Oily phenylalanine and methionine side chains lie among charged and polar groups at this site on an archaeal SCP2 domain-containing protein. The chemical problem is to cover such a mixed surface without stripping water from polar atoms and leaving them unpaired. The binder is a nanobody (VHH). All structures and binding effects here are computed, and none is measured.

Target sequence: MKEATKMGEMGLKEIFEGMVKGFDAEEAKGWKTVIQYDITGEGGGKFYIEVKDQKCSLGEGVVENPKLTITISTEDWFAIVEGRLEGQEAFMTGKMKAEGDMNDLFRMASTFRTKGE

Starting nanobody: QVQLVESGGGLVQAGGSLRLSCAASGRTISDYGNGWFRQAPGKEREFVAAIQGEDGSIYYADSVKGRFTISRDNAKNTVYLQMNSLKPEDTAVYYCAAYRRSSRGSGRSFSLYWGQGTQVTVSS

Predicted structure:
């Protein structure tokens, strides 16, 4: 009944900050994009990531004209960032929905190392 | 457990058509999300098309929309990629991918399977 909730100990912003720490600047050569995240359900919210000049920045809220919009539940997003769920697995099983440039979705996997330490 | 075998590649003139097949052995293909990717020499592997496992949503890369169609035939345990109006820039090795969702509630296991690839060459 009472499971300690790892998600309850970390806010969504902290989870995104953790993902950004996994940014691999070498893999981002020549890559320019803005990715909107719509994290649904309890503890969710909207964030975006901008990649330009081998740098990555996090923003809160909604950005205009993102190249890719990702929709996923809070639980599944936490699992991806913590390395318990592969991003490709989430997409292939339908846990993650995407709209926009699908190649950015798969570039994200190589550029943001999401495996558990 | 699951083996994926691509077929249907070959040499074709621009404007032509090919139908790639990806046959799964062992387990029913309908339990998986399925996708096609391609890789041209000197380029990164890129997404082509996918059918998501649970709700069957279908996605295409912009470069192939309107020309390519992904489908599944559960009776034959096979995923297809119908490629019409082929262009020289479609030349690549095409890879089938399949994912088996874990039946466990924790989401701790998953299996992503790739085929060996099939060459598609589009001559002008």
């Amino acid at each position: 009944m009472k499971e300690a909730t790892k998600m309850g100990e970390m806010g969504l912003k902290e989870i995104f900050e953790g993902m950004v720490k996994g940014f691999d600047a070498e893999e981002a050569k020549g890559w320019k994009t803005v990715i909107q995240y719509d994290i649904t359900g309890e503890g969710g919210g909207k964030f975006y990531i901008e990649v330009k000049d081998q740098k990555c920045s996090l923003g809160e809220g909604v950005v205009e004209n993102p190249k890719l919009t990702i929709t996923i539940s809070t639980e599944d997003w936490f699992a991806i960032v913590e390395g318990r769920l592969e991003g490709q697995e989430a997409f292939m099983t339908g846990k993650m929905k995407a709209e926009g440039d699908m190649n950015d979705l798969f570039r994200m996997a190589s550029t943001f190392r999401t495996k558990g330490e | 457990q699951v083996q994926l075998v691509e077929s249907g590649g070959g040499l074709v003139q621009a404007g032509g058509s090919l139908r790639l097949s990806c046959a799964a052995s062992g387990r029913t293909i309908s339990d998986y999300g399925n996708g096609w990717f391609r890789q041209a020499p000197g380029k990164e592997r890129e997404f082509v098309a996918a059918i998501q496992g649970e709700d069957g949503s279908i996605y295409y890369a912009d470069s192939v929309k309107g020309r390519f169609t992904i489908s599944r035939d559960n009776a034959k345990n096979t995923v297809y990629l119908q490629m019409n109006s082929l262009k020289p820039e479609d030349t690549a090795v095409y890879y089938c991918a399949a994912y088996r969702r874990s039946s466990r509630g924790s989401g701790r296991s998953f299996s992503l399977y790739w085929g060996q690839g099939t060459q598609v060459t589009v001559s002008s």

Numbering runs sequentially along each chain, not by an antibody scheme. Every mutation is made in the incumbent, the best nanobody so far, and judged against it.

Trial 1. What happens to binding with F to Y at position 110?

Result: Predicted binding decreases, and the starting design stays. The mutation adds a hydroxyl to an aromatic ring in the CDR3 loop. Neither version can be placed reliably on the target, so contacts cannot explain the loss.

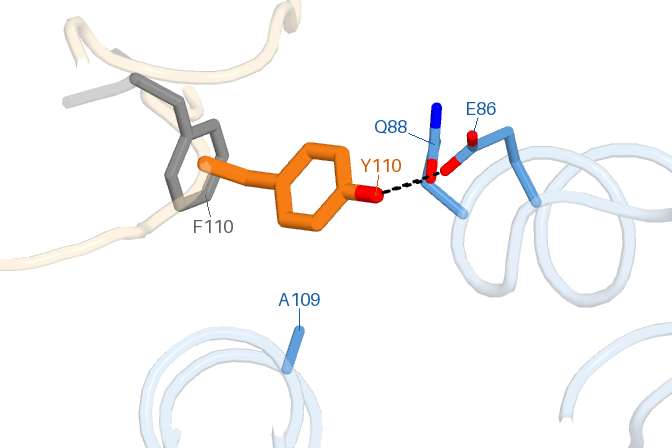
F to Y at position 110 near target E86, Q88 and A109, with the old binder overlaid on the new pose (old side chain gray, new orange, target blue). These views use one predicted model apiece and draw its polar contacts as dashes; some don't hold up in repeat predictions, and the text doesn't count them.

Trial 2. How is binding affected by E to D at position 54 with F to K at position 110?

Result: Positively, in the model, and both mutations carry forward. A defined pose emerges, in which D54 in CDR2 rests against target G94 and forms a salt bridge with target K97. K110 makes no lasting contact. The shorter acid may place its charge well, but neither mutation can be credited alone.

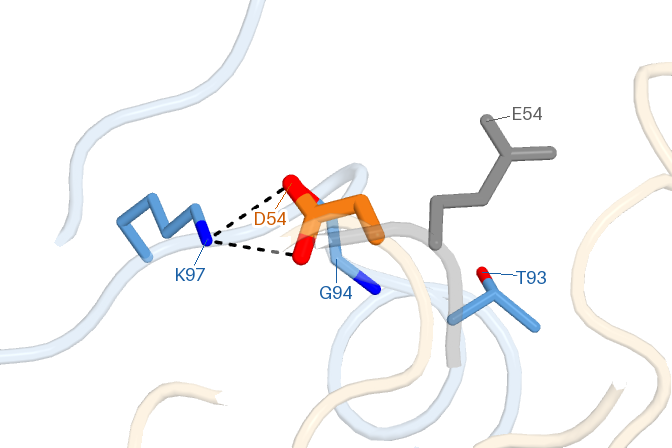
E to D at position 54, with target T93, G94 and K97.

Trial 3. Suppose G to L at position 53 were present. Would the nanobody be a poorer binder?

Result: No, it is predicted to be a far better one, and L53 is kept. This CDR2 position retains its backbone hydrogen bond to the backbone of target M92 and gains a side chain that lies against target T93. Binder R101 now also meets T93, though it nears the like charge of target K95. Added packing and a less flexible loop plausibly explain the gain.

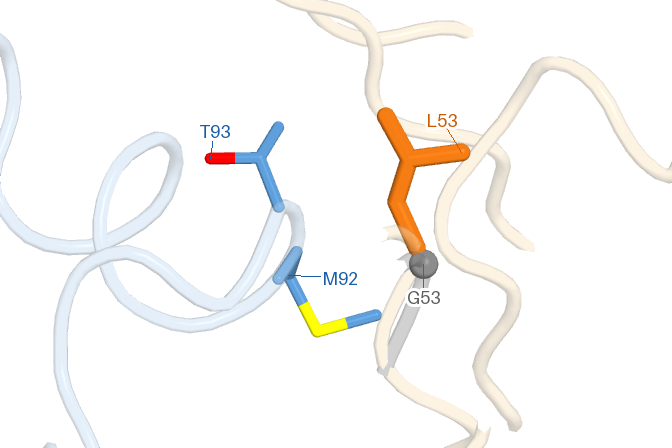
G to L at position 53, with target M92 and T93.

Trial 4. Is A to L at position 50 with S to G at position 57 positive, negative or null for affinity?

Result: Strongly negative, by prediction, so the pair is dropped. In CDR2, A50 sits against target M92 and S57 grazes target K97; the variant has no dependable pose. Leucine may crowd the methionine, or glycine may loosen the loop.

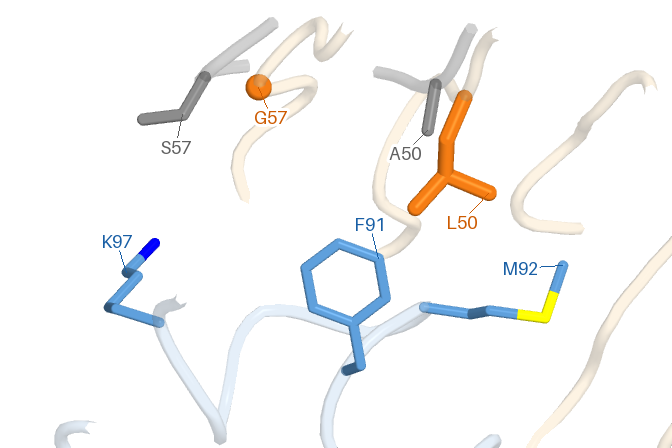
A to L at position 50 and S to G at position 57, with target F91, M92 and K97.

Trial 5. What does D to S at position 54 do to binding?

Result: Computed binding falls sharply, and D54 stays. The aspartate touches target T93 and G94, bonds backbone to backbone with T93 and pairs with target K97. With serine the pose becomes uncertain, probably because a neutral side chain cannot supply the salt bridge.

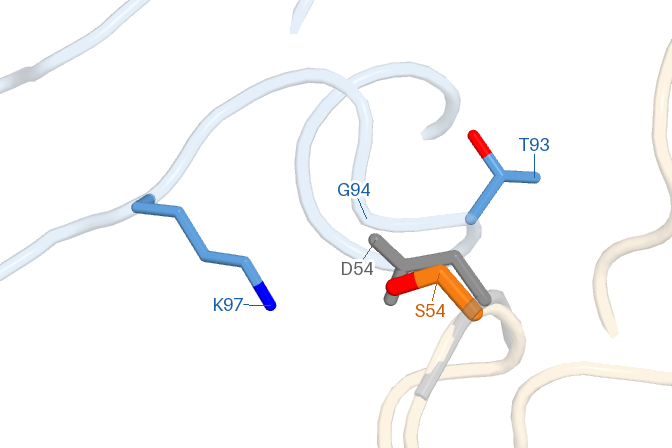
D to S at position 54, with target T93, G94 and K97.

Trial 6. How does binding respond to R to K at position 101 with R to E at position 104?

Result: Hardly at all in the model, so the incumbent stands. In CDR3, K101 touches target T93 as arginine does, without the close approach to target K95. R104 only brushes target R84, and E104 has no stable partner, which may be why reversing the charge is tolerated.

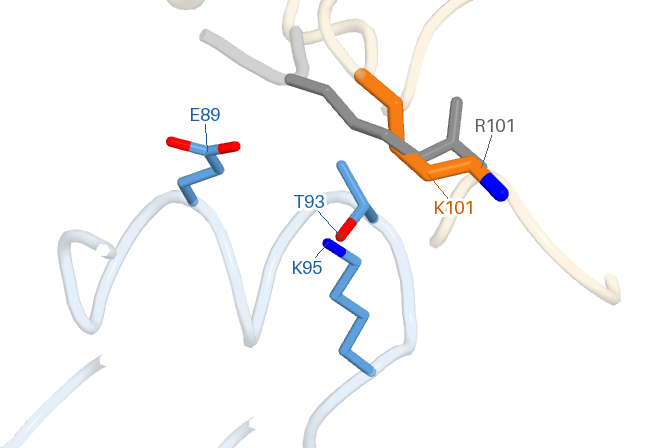
R to K at position 101, with target E89, T93 and K95.

Trial 7. Would Q to Y at position 52 make a poorer binder?

Result: Yes, a far poorer one by prediction, and Q52 remains. This CDR2 glutamine hydrogen-bonds to target K97 and the backbone of target F91 and M96, while fitting against target G94 and K97. Tyrosine leaves no reliable pose; its bulky ring presumably cannot reproduce the bonds of a slim amide.

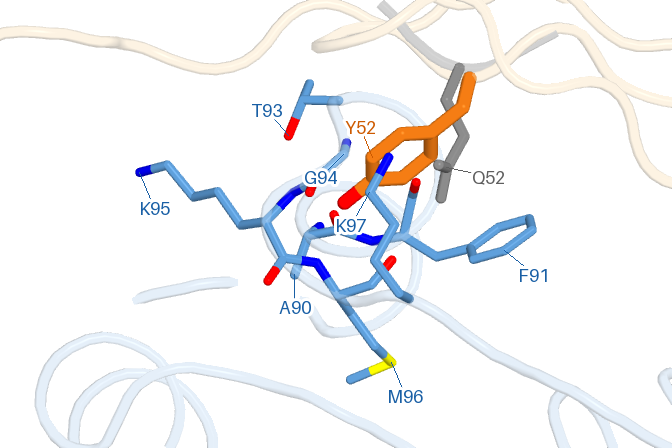
Q to Y at position 52, overlaid on the earlier pose, with target F91, G94, M96 and K97.

Trial 8. How does Q to F at position 52 with L to T at position 53 rate for affinity?

Result: Strongly negative in the model, and neither is kept. The contacts of Q52 and L53 along target F91 to K97 give way to an uncertain placement. Phenylalanine's side chain cannot make the amide's hydrogen bonds, and threonine offers target T93 less nonpolar surface; either could matter.

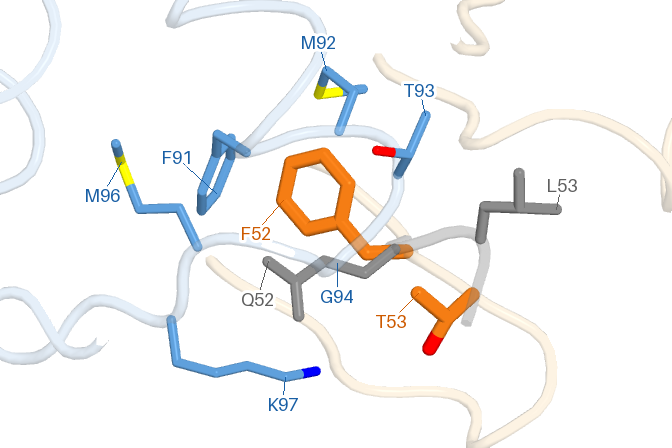
Q to F at position 52 and L to T at position 53, overlaid on the earlier pose, with target F91, M92, T93 and K97.

Trial 9. What happens to binding with L to N at position 53?

Result: Predicted binding drops steeply, so leucine stays. Asparagine could in principle keep the backbone bond to target M92, yet no clear pose is found. Since the two side chains are similar in size, leucine's nonpolar contact with target T93 seems important.

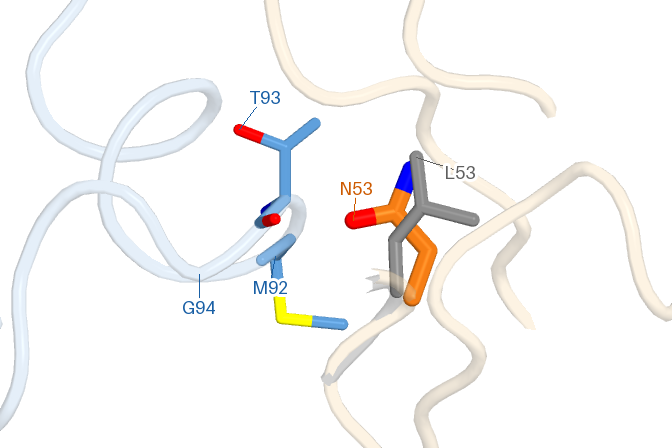
L to N at position 53, overlaid on the earlier pose, with target M92, T93 and G94.

Trial 10. How is binding affected by S to G at position 109?

Result: It isn't, really, in the model, and serine is retained. Neither residue holds a target contact from this CDR3 position, so there is probably little to lose.

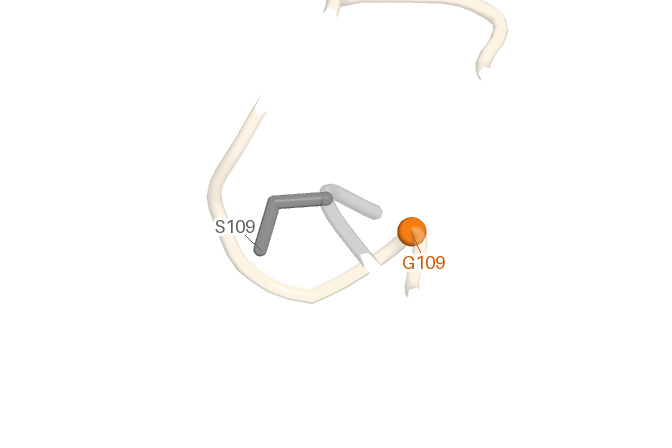
S to G at position 109, with the old binder overlaid on the new pose and no target residue near enough to draw.

Trial 11. Suppose I to E at position 51 and D to T at position 54 were present. Would binding be poorer?

Result: Yes, far poorer by prediction, and both are discarded. I51 in CDR2 only skims target M92, whereas D54 pairs with target K97; the variant has no settled pose. Losing that salt bridge may be enough, though a charge at position 51 could also disturb the nanobody's own packing.

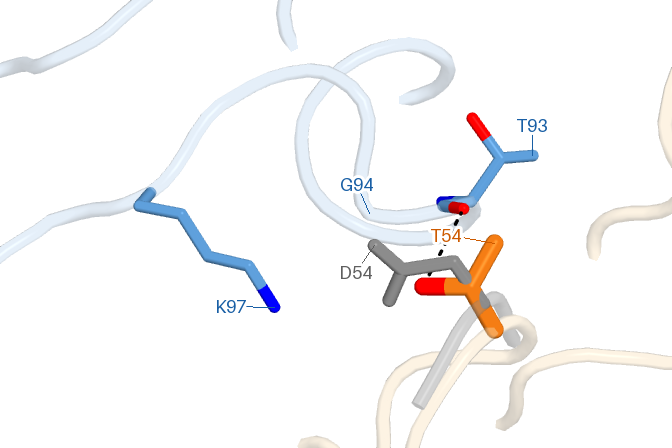
D to T at position 54, with target T93, G94 and K97.

Trial 12. Is L to E at position 112 positive, negative or null for affinity?

Result: Strongly positive, as computed, and E112 joins the incumbent. L112 in CDR3 grazes target Q88, while glutamate has no persistent contact. Binder R101 gains packing against target K95, so the loop may settle differently, but the contacts do not explain so large a gain.

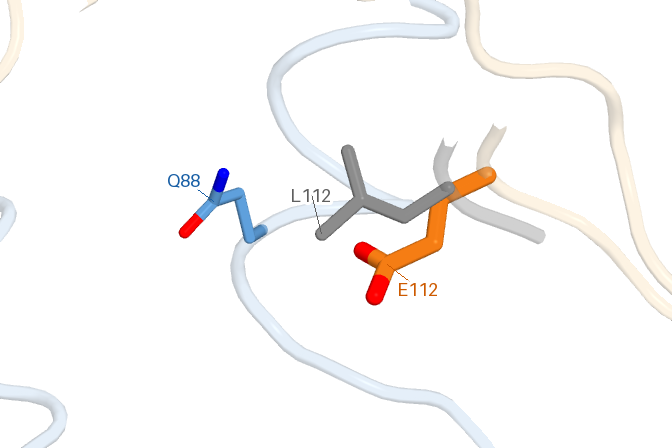
L to E at position 112, with target Q88.

Trial 13. What becomes of binding with Q to H at position 52 and Y to L at position 99?

Result: Modelled binding decreases greatly, and the incumbent holds. Y99 in CDR3 lies across target Q88, E89 and M92 and hydrogen-bonds to Q88. The variant cannot be placed with confidence. Histidine may miss the backbone partners of Q52, and leucine may cover the target helix less well than a ring.

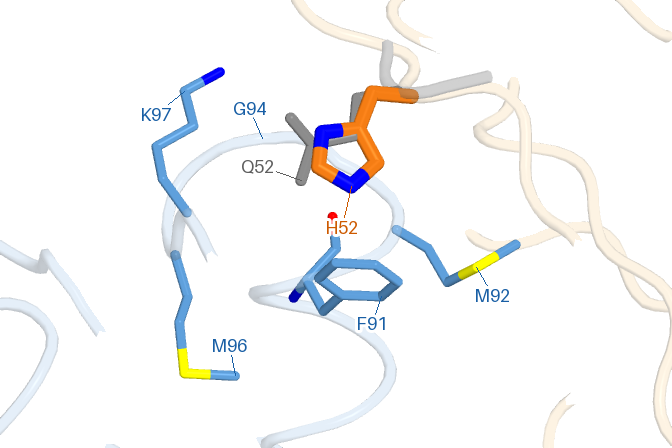
Q to H at position 52, with target F91, G94, M96 and K97.

Trial 14. How is binding affected by A to S at position 50 with R to D at position 108?

Result: Negatively, by prediction, so neither carries forward. S50 still touches target M92, but binder Q52 loses its packing against target G94 and K97. Position 108 in CDR3 has no regular contact either way. A hydroxyl may suit the methionine poorly, though the charge reversal could contribute.

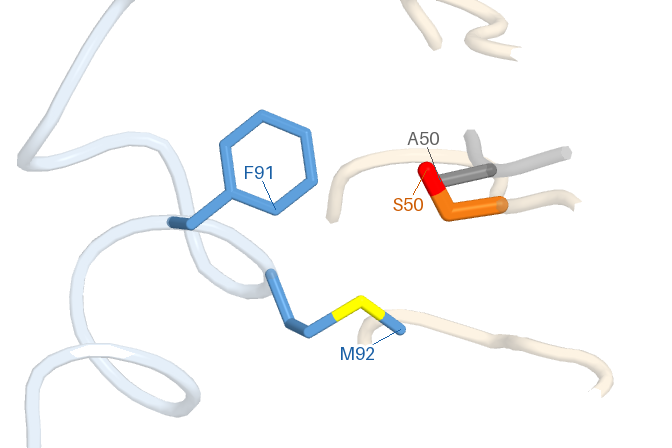
A to S at position 50, with target F91 and M92.

Trial 15. Would Y to F at position 99 with R to Y at position 101 make a poorer binder?

Result: No, it is predicted to be about as good, and the incumbent stays. F99 keeps the ring's packing but loses the hydrogen bond to target Q88. Y101, like arginine, bonds to the backbone of target T93 and touches target T93 and K95, now without a like charge. Binder S111 loses packing against target E89. Small gains and losses may cancel.

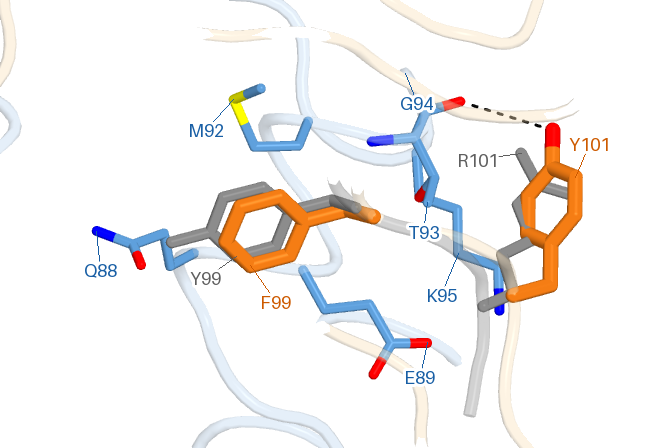
Y to F at position 99 and R to Y at position 101, with target Q88, E89, M92, T93 and K95.

Trial 16. How does Q to P at position 52 with R to G at position 101 rate for affinity?

Result: Strongly negative, as modelled, and the pair is dropped. P52 touches target F91 and M92 but makes none of glutamine's hydrogen bonds, and G101 scarcely reaches target E89 and T93. Binder D54 also loses contact with target G94, and binder Y59 with target A98, suggesting a wider shift of CDR2.

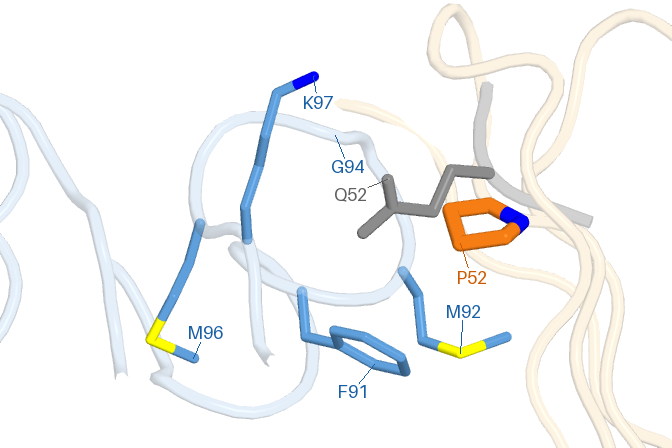
Q to P at position 52, with target F91, M92, G94, M96 and K97.

The best design overall comes from trial 12 and is predicted to bind far better than the start. It carries G to L at position 53, E to D at position 54, F to K at position 110 and L to E at position 112.

Final nanobody: QVQLVESGGGLVQAGGSLRLSCAASGRTISDYGNGWFRQAPGKEREFVAAIQLDDGSIYYADSVKGRFTISRDNAKNTVYLQMNSLKPEDTAVYYCAAYRRSSRGSGRSKSEYWGQGTQVTVSS

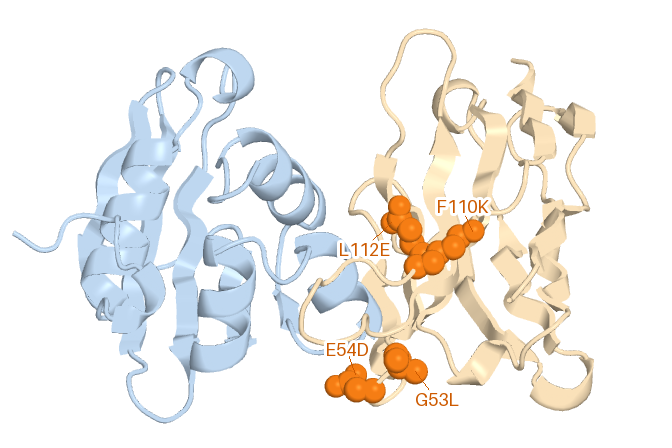
The final complex, with the target pale blue, the binder pale orange and side chains that differ from the start as orange spheres.

The predictions favor a CDR2 closely matched to target F91 through K97: a small nonpolar A50 against the methionine, a Q52 amide bonding to backbone, a hydrophobic L53 on the threonine, and an acidic D54 that joins binder D55 in pairing with target K97. Binder F47 and Y59 cover target F91 and M102 with aromatic rings, although no trial varies them.

In CDR3, the predictions accept either Y or F at position 99 over the target helix, and a large side chain (R, K or Y) at position 101 against target T93. They favor glutamate over leucine at position 112 for reasons that remain unclear. They argue against rings at position 52, small polar residues at 53 and loss of the charge at 54, and, on evidence from paired mutations only, against bulk or polarity at 50.